Student: The target is a SnoaL-like domain with this sequence: MQKNIGSVNNAKQVVMSFVEALGNQDYKSARSYASDNMSFLGPLASHDSADAYFKDMERLRLPKFEIKKVVADGNDVCLFYDLNVGTPPVAVFVCGWYHVNDEGKISSLRVVFDPRHFLQQQQQKK

The starting design is a 94-residue minibinder: SPKTKEEVVDAIRGAIIIVLMASGSIGMSELLEVFDENVNNGKLRKEAVAESMRKVFKKLGVSDEKIEQYVSYFLSQLSDIPDEVDDEAAKQPN

Predicted starting complex, target first:
């Protein structure tokens, strides 16, 4: 039995694989990187399980994550990325904080972004 | 050139995501459920989704002023999506 995902490089690799799968709408692969009781906290929702999180993610169908920076400290990984949403795309800058547990699964995820940009763009479209 | 149904569905989904990001995810589960129902029924039109959005926000206690801001923002993201493609093609007298 392999209890080997807990180094900085392994946690980073798990998180990068998770977000790549999400951005490709490969929810089966993305789900495999998440613990069953993964907690999610974001501006749009909170969830106490991976299944609840993925029910939303499958509906949202987020586009590919354009990674700007990755920072890891032990089993905690922070991603800074853009999501290009809409047609034509609007770039949304997002920060995500992921924790990878001793079994090599993402056990918690907290996401933040600043929504004021959207309100300002609405004013400027006149 | 005319847009495909898939392109219209994707554009409307993207506009919903943008509104959810702007509103702090008020009514996310309800809006996504209404969106899925409209796609499955072949009735996905931007004005129908906007009306559903108004109803969801009103039931959740959002003020009329905020509702109009969110719905106007939603529709503004879809100015390039013609509504008549779905309404006229899907029209059926009851």
């Amino acid at each position: 039995m392999q209890k080997n995902i807990g180094s900085v490089n392994n946690a980073k690799q798990v998180v990068m694989s998770f977000v790549e799968a999400l951005g490709n709408q490969d929810y089966k692969s993305a789900r495999s990187y998440a613990s069953d009781n993964m907690s999610f906290l974001g501006p749009l929702a909170s969830h106490d399980s991976a299944d609840a999180y993925f029910k939303d993610m499958e509906r949202l169908r987020l586009p590919k994550f354009e990674i700007k920076k990755v920072v890891a400290d032990g089993n905690d990984v922070c991603l800074f990325y853009d999501l290009n949403v809409g047609t034509p795309p609007v770039a949304v800058f997002v920060c995500g904080w992921y924790h990878v547990n001793d079994e090599g699964k993402i056990s918690s995820l907290r996401v933040v972004f600043d929504p004021r940009h959207f309100l300002q763009q609405q004013q400027q479209k006149k | 050139s005319p847009k495909t149904k898939e392109e219209v569905v994707d554009a409307i989904r993207g506009a919903i995501i943008i509104v959810l990001m702007a509103s702090g995810s008020i009514g996310m589960s309800e809006l996504l459920e209404v969106f899925d129902e409209n796609v499955n029924n072949g009735k996905l039109r931007k004005e129908a989704v906007a009306e559903s959005m108004r109803k969801v926000f009103k039931k959740l206690g959002v003020s009329d002023e905020k509702i109009e801001q969110y719905v106007s923002y939603f529709l503004s993201q879809l100015s390039d999506i013609p509504d008549e493609v779905d309404d006229e093609a899907a029209k059926q007298p009851n």

What does the site on the target look like?

Tutor: It combines hydrophobic side chains, including L44, L60, V85, V90, V92, F113, F118 and L119, with charged and polar ones such as D56, R59, R61 and Q122. All the structures and binding effects here are computed estimates, which experiments would have to confirm. Each variant is compared with the parent sequence, meaning the best design so far. At first that is the starting design, which has no reliable predicted placement on the target.

Student: Is E33D, in the binder's second helix, bad news for binding?

Tutor: No, predicted binding rises sharply. The binder now takes up a definite position, with D33 forming a salt bridge to target R59. Aspartate carries the same charge as glutamate on a side chain one carbon shorter, so the gain probably reflects where the charge is held. E33D is carried forward.

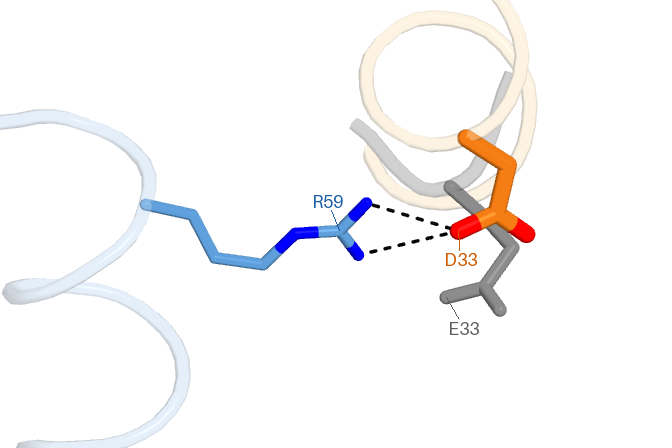
E33D beside target R59, with the old side chain in gray, the new one in orange and target residues in blue. These views use one predicted model apiece and draw its polar contacts as dashes; the discussion ignores those that don't recur across predictions.

Student: Does R13V, in the first helix, leave binding unchanged?

Tutor: No, predicted binding drops steeply. Binder R13 rests against target L60 and R61, despite sharing R61's positive charge. Valine removes that apparent repulsion, yet the binder can no longer be placed reliably. Arginine may supply useful packing that a short, branched side chain cannot, and it stays.

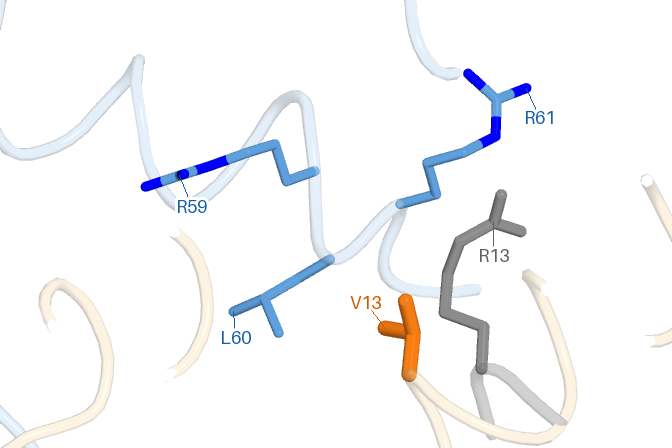
R13V near target R59, L60 and R61.

Student: Does the variant with G14L, M21K and L32D outperform the parent sequence?

Tutor: No, it is predicted to underperform badly, with no dependable bound structure. In the parent, G14 grazes target V85 and G86, M21 nestles against target V92, F113 and F118, and L32 meets target R59 through packing and a backbone hydrogen bond. Lysine could put a charge into a greasy patch, leucine could crowd position 14, and aspartate could cost packing at 32. Their effects cannot be separated, and none is kept.

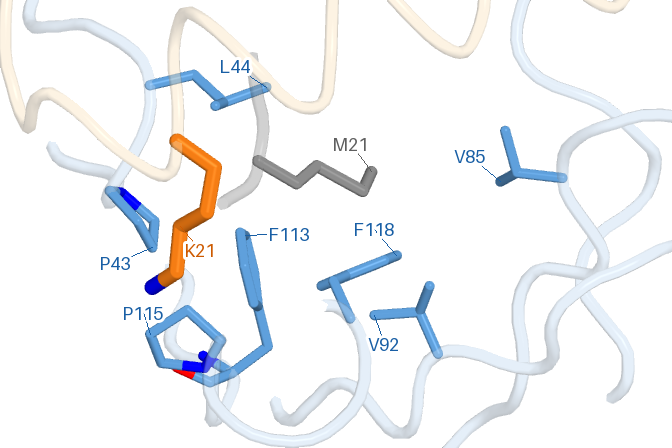
M21K, overlaid on the parent's pose, with target residues including V92, F113 and F118.

Student: Is binding worse or better with L20Y?

Tutor: Much worse, by prediction. L20, in the first helix, only brushes target L44 and L60, but with tyrosine no convincing complex emerges. A light contact need not mean spare room, and the larger ring with its hydroxyl may not fit there. Leucine stays.

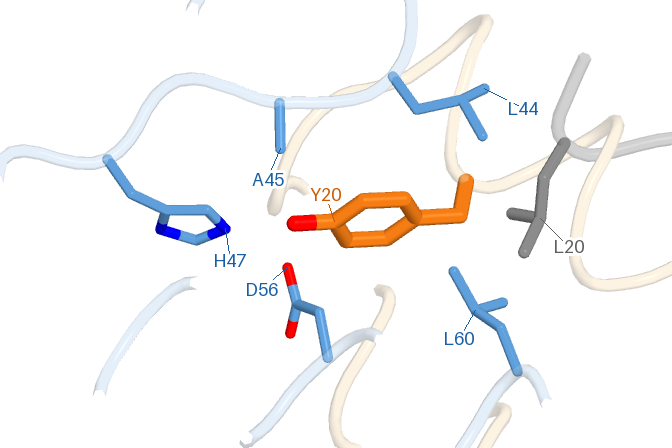
L20Y, overlaid on the parent's pose, near target L44, D56 and L60.

Student: If the parent sequence acquires I18S, M21L and G24S, which way does binding move?

Tutor: Downward, the prediction says. I18 lies against target V85 and F118, whereas serine keeps only F118. Leucine at 21 retains target F113 and F118 but trades V92 for V85. Loop position 24 shifts its faint contact from target P43 and L44 to P115. Thinner hydrophobic coverage is a plausible cause, though no single change is isolated. The parent stands.

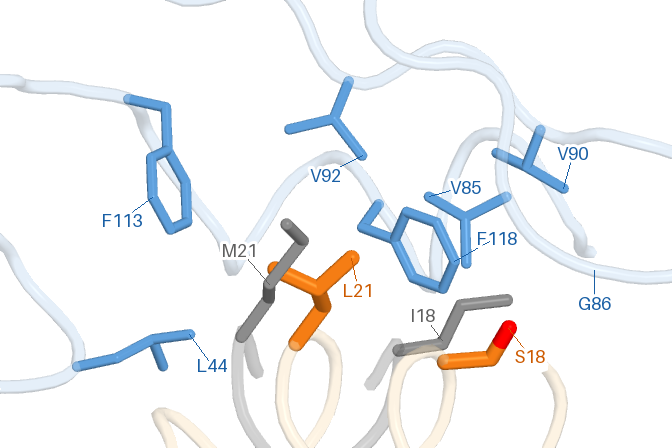
M21L and I18S with target residues including V85, V92, F113 and F118.

Student: Frankly, does S25G spell trouble for binding?

Tutor: No, binding is expected to improve. S25, in the loop after the first helix, leans on target L44 and hydrogen bonds to its backbone, while glycine hardly reaches it. Losing those contacts does not explain a gain. Perhaps glycine, which tolerates more backbone angles, lets the loop turn more comfortably. S25G joins the parent sequence.

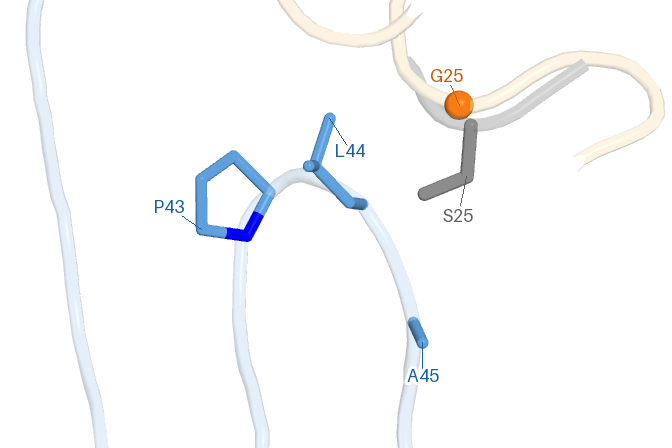
S25G beside target P43, L44 and A45.

Student: Do R13I, I18E and D36N together leave binding where it is?

Tutor: No, computed binding falls a long way, and the binder's position becomes uncertain. The parent has R13 against target R61, I18 against target V85, V90 and F118, and D36 in a salt bridge with target R59. The variant shortens the first side chain, charges the second and neutralizes the third. Any of these could hurt, and all are dropped.

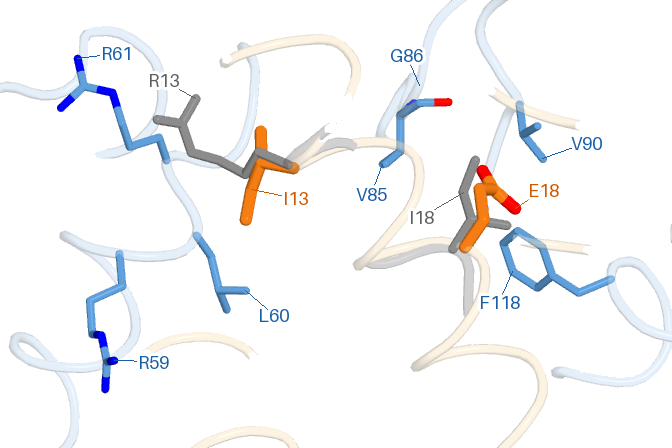
R13I and I18E, overlaid on the parent's pose, near target R61, V85, V90 and F118.

Student: Does Y70L, in the fourth helix, beat the parent sequence?

Tutor: No, they are predicted to perform alike. Y70 just skims target Q122, and leucine makes no lasting contact. Elsewhere, binder A22 picks up target L119 and binder Y73 hydrogen bonds to the backbone of target F118, while binder M28 loses target D56. Position 70 appears peripheral, and tyrosine stays.

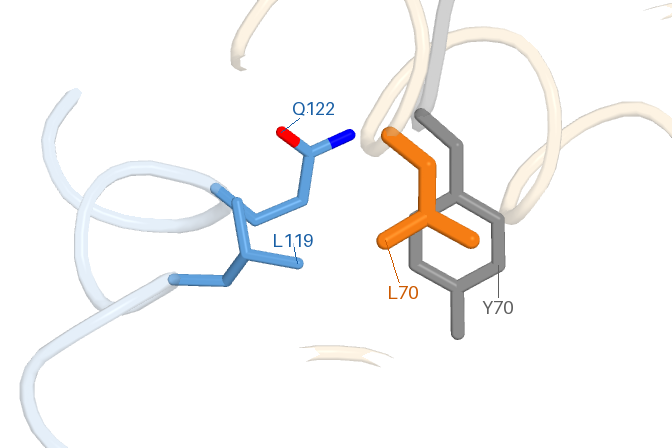
Y70L near target L119 and Q122.

Student: Is binding better or worse with D33W?

Tutor: Far worse, as modelled. Tryptophan lies against target R59 but cannot replace aspartate's salt bridge. Binder L32 also loses its backbone hydrogen bond to that arginine, and binder I18 loses target V90. This suggests that bulk is a poor substitute for a well-placed negative charge here, so D33 remains.

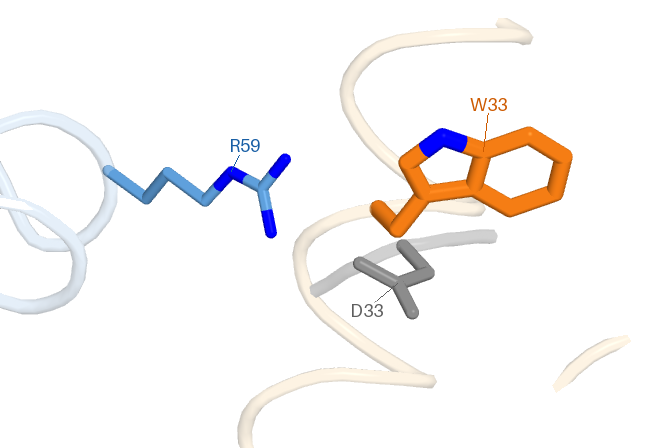
D33W beside target R59.

Student: Suppose the parent takes on I18V, D33E and Y73R. Where would binding go?

Tutor: Down, according to the prediction. Valine at 18 keeps target V85, V90 and F118. Arginine at 73 gives up tyrosine's packing with target Q122, but hydrogen bonds to the backbone of target F118 and both touches and hydrogen bonds to target Q121. Glutamate at 33 loses the salt bridge and scarcely meets target R59. That reversal of E33D is the natural suspect, although the other changes may contribute. None is kept.

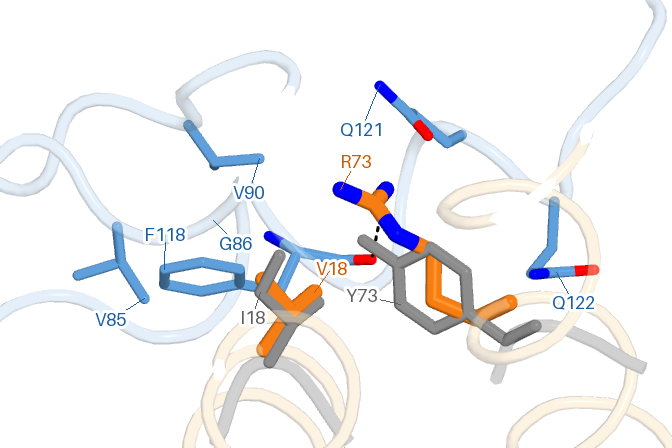
I18V and Y73R with target residues including V85, V90, F118, Q121 and Q122.

Student: Is the combination of I17V, D36E and Y73L bad news?

Tutor: No, good news: predicted binding rises. I17 touches target L60 and V85, and valine keeps only V85. Glutamate at 36 preserves the salt bridge to target R59. Leucine at 73 holds on to target Q122 and adds L119, a suitable hydrophobic partner. Meanwhile, binder M21 gains target V85, and binder L32 loses target L60 and its backbone hydrogen bond to R59. The new packing may outweigh the losses, but the credit belongs to the set. All three enter the parent sequence.

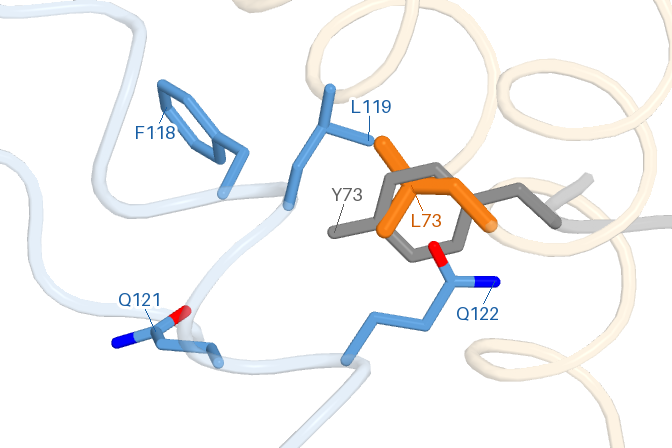
Y73L near target F118, L119, Q121 and Q122.

Student: Does I18V on its own leave binding unchanged?

Tutor: Yes, essentially unchanged in the prediction. Valine keeps target V85 and F118 but loses V90, and binder L20 slips away from target L44. A slightly smaller hydrophobic side chain seems adequate here. With no clear gain, I18 stays.

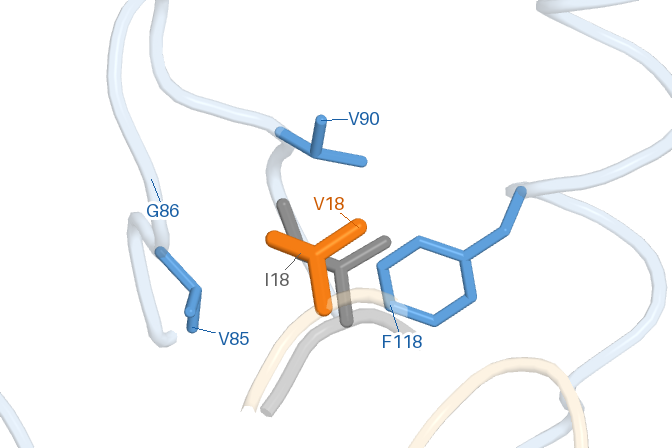
I18V beside target V85, G86, V90 and F118.

Student: Does the Q69E variant outperform the parent?

Tutor: No, their computed binding is similar. Q69, in the fourth helix, has only a glancing contact with target L119, and glutamate adds an equally faint one with target Q122. Neither offers an opposite charge, which may be why little happens. Q69 is retained.

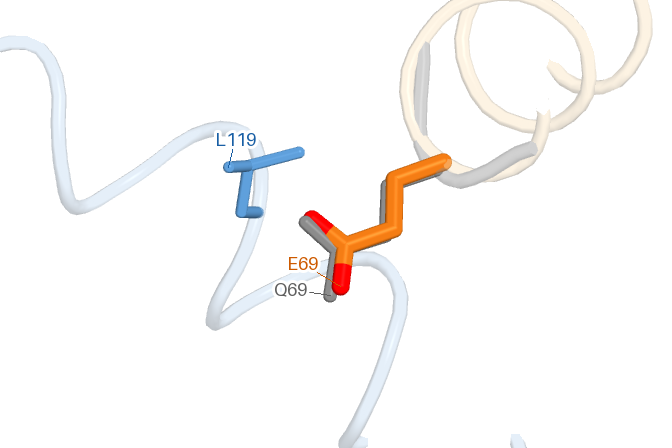
Q69E near target L119.

Student: With E36M, is binding worse or better?

Tutor: Worse, by prediction. Methionine still lies along target R59, but the salt bridge is gone. Binder R13 gains target L60 and a hydrogen bond to the backbone of R59, binder I18 trades target V90 for G86, and binder L20 loses target L44. Both aspartate and glutamate form the bridge from position 36, so charge seems to be what counts. E36 stays.

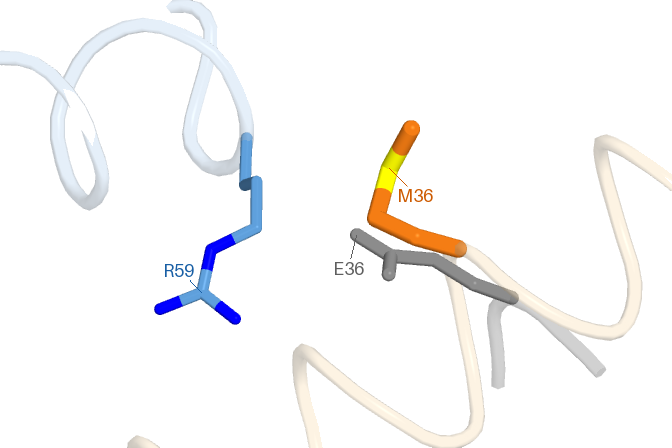
E36M beside target R59.

Student: If the parent acquires R13E, in which direction would binding move?

Tutor: Steeply downward, as computed. R13 presses against target R61, positive beside positive, and glutamate turns that into a salt bridge. Binder L73 also gains target F118, while binder L20 loses target L44. These contacts do not explain so large a drop. An attractive charge pair does not guarantee a better design, and R13 is kept.

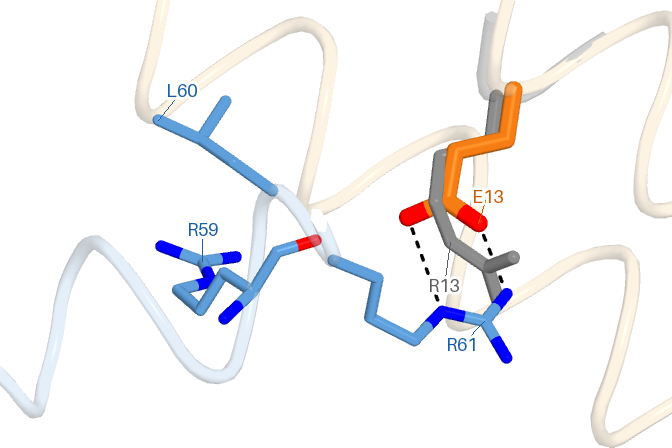
R13E near target R59, L60 and R61.

Student: Plainly put, does S72H hurt binding?

Tutor: No, the predicted effect is neutral. S72 has no consistent partner on the target. Histidine reaches target Q122, and binder Q69 gains a backbone hydrogen bond to the same residue. Such polar contacts may do little more than replace interactions with water. The parent keeps serine.

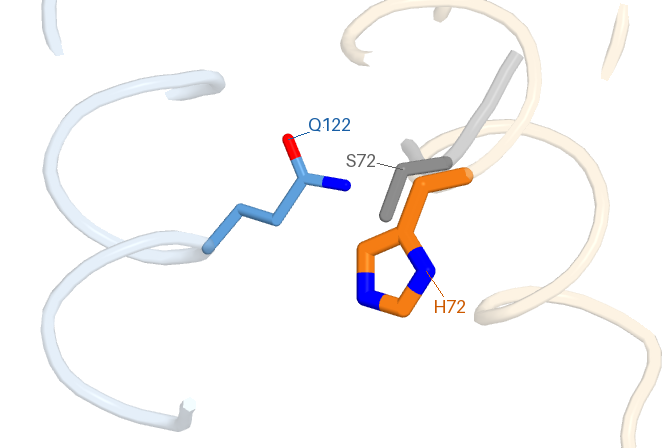
S72H beside target Q122.

Student: Is binding unchanged with R13P, L20F and M21V?

Tutor: No, it is expected to fall sharply, and no trustworthy placement remains. In the parent, R13 meets target R61, L20 meets target L44, and M21 spans target V85, V92, F113 and F118. Proline could disrupt the first helix, phenylalanine could crowd position 20, and valine may lack methionine's reach. The blame cannot be divided, and the parent stands.

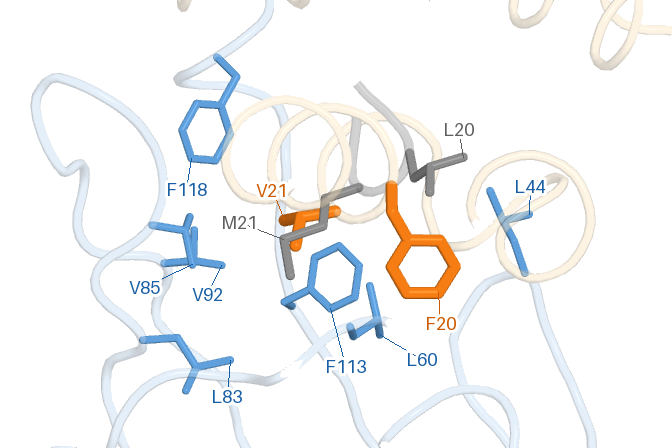
M21V and L20F with target residues including L44, V85, V92, F113 and F118.

Student: Does I18L do better than the parent sequence?

Tutor: No, the two are predicted to bind about equally. Leucine touches target V85, V90 and F118, just as isoleucine does. Together with the valine result, this suggests that hydrophobic character matters more than exact branching at 18. Isoleucine stays.

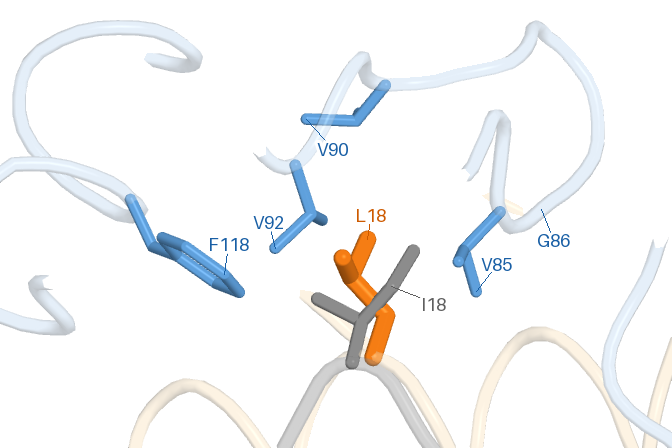
I18L with target residues including V85, V90 and F118.

Student: Is binding to the target worse or better with A22E?

Tutor: Worse, as modelled. The small A22 sits against target F118, whereas glutamate lies against target R116 and L119, with no salt bridge to the arginine. Along the same helix, binder I18, L20 and M21 lose target V90, L44 and V85, respectively. A larger, charged side chain may nudge the helix out of its close fit. A22 stays.

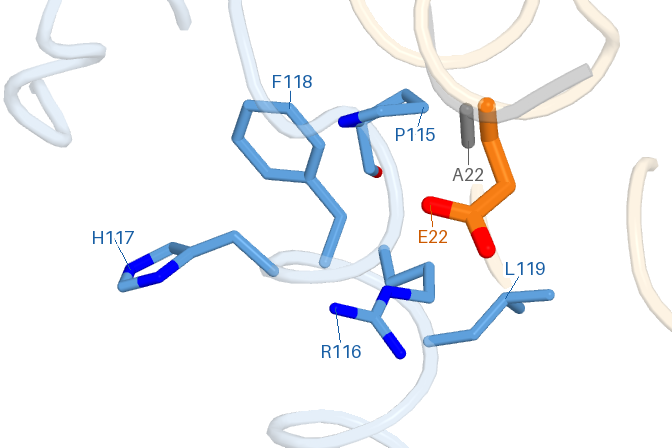
A22E near target R116, F118 and L119.

Student: Which design comes out best overall?

Tutor: The one carrying I17V, S25G, E33D, D36E and Y73L. It has a confidently modelled interface and far better predicted binding than the start. Its sequence is: SPKTKEEVVDAIRGAIVIVLMASGGIGMSELLDVFEENVNNGKLRKEAVAESMRKVFKKLGVSDEKIEQYVSLFLSQLSDIPDEVDDEAAKQPN

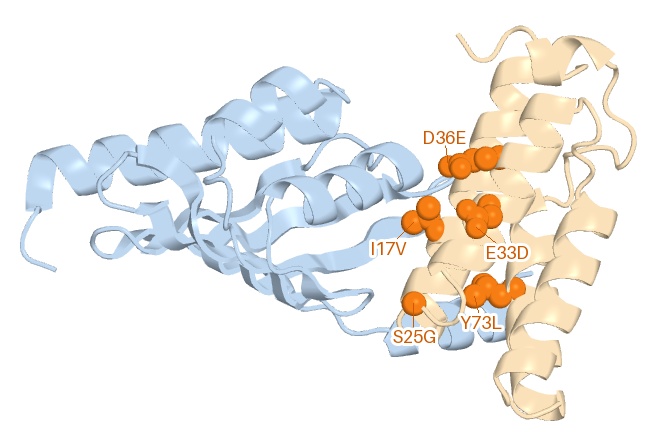
The whole final complex, with the target in pale blue, the binder in pale orange and the side chains that differ from the start as orange spheres.

Student: So what does this target want from a binder?

Tutor: The predictions favor a hydrophobic face on the first helix, with V17, I18, M21 and a small A22 covering target V85, V90, V92, F113 and F118. Position 18 also accepts valine or leucine. Binder L20 and M28 cover target L44, and M28 reaches L60 too. On the second helix, they favor L32 and two acids around target R59: specifically aspartate at 33, and a negative charge at 36. They also favor glycine at loop position 25 and arginine at 13, despite its positive neighbor on the target. Leucine at 73 suits target L119 and Q122, though its benefit, like that of V17 and E36, appears only in combination.

The changes at binder positions 69, 70 and 72 make little predicted difference. The things to avoid are replacing R13, breaking either salt bridge to target R59, putting an aromatic ring at 20, and bringing charged or polar side chains onto the first helix's hydrophobic face.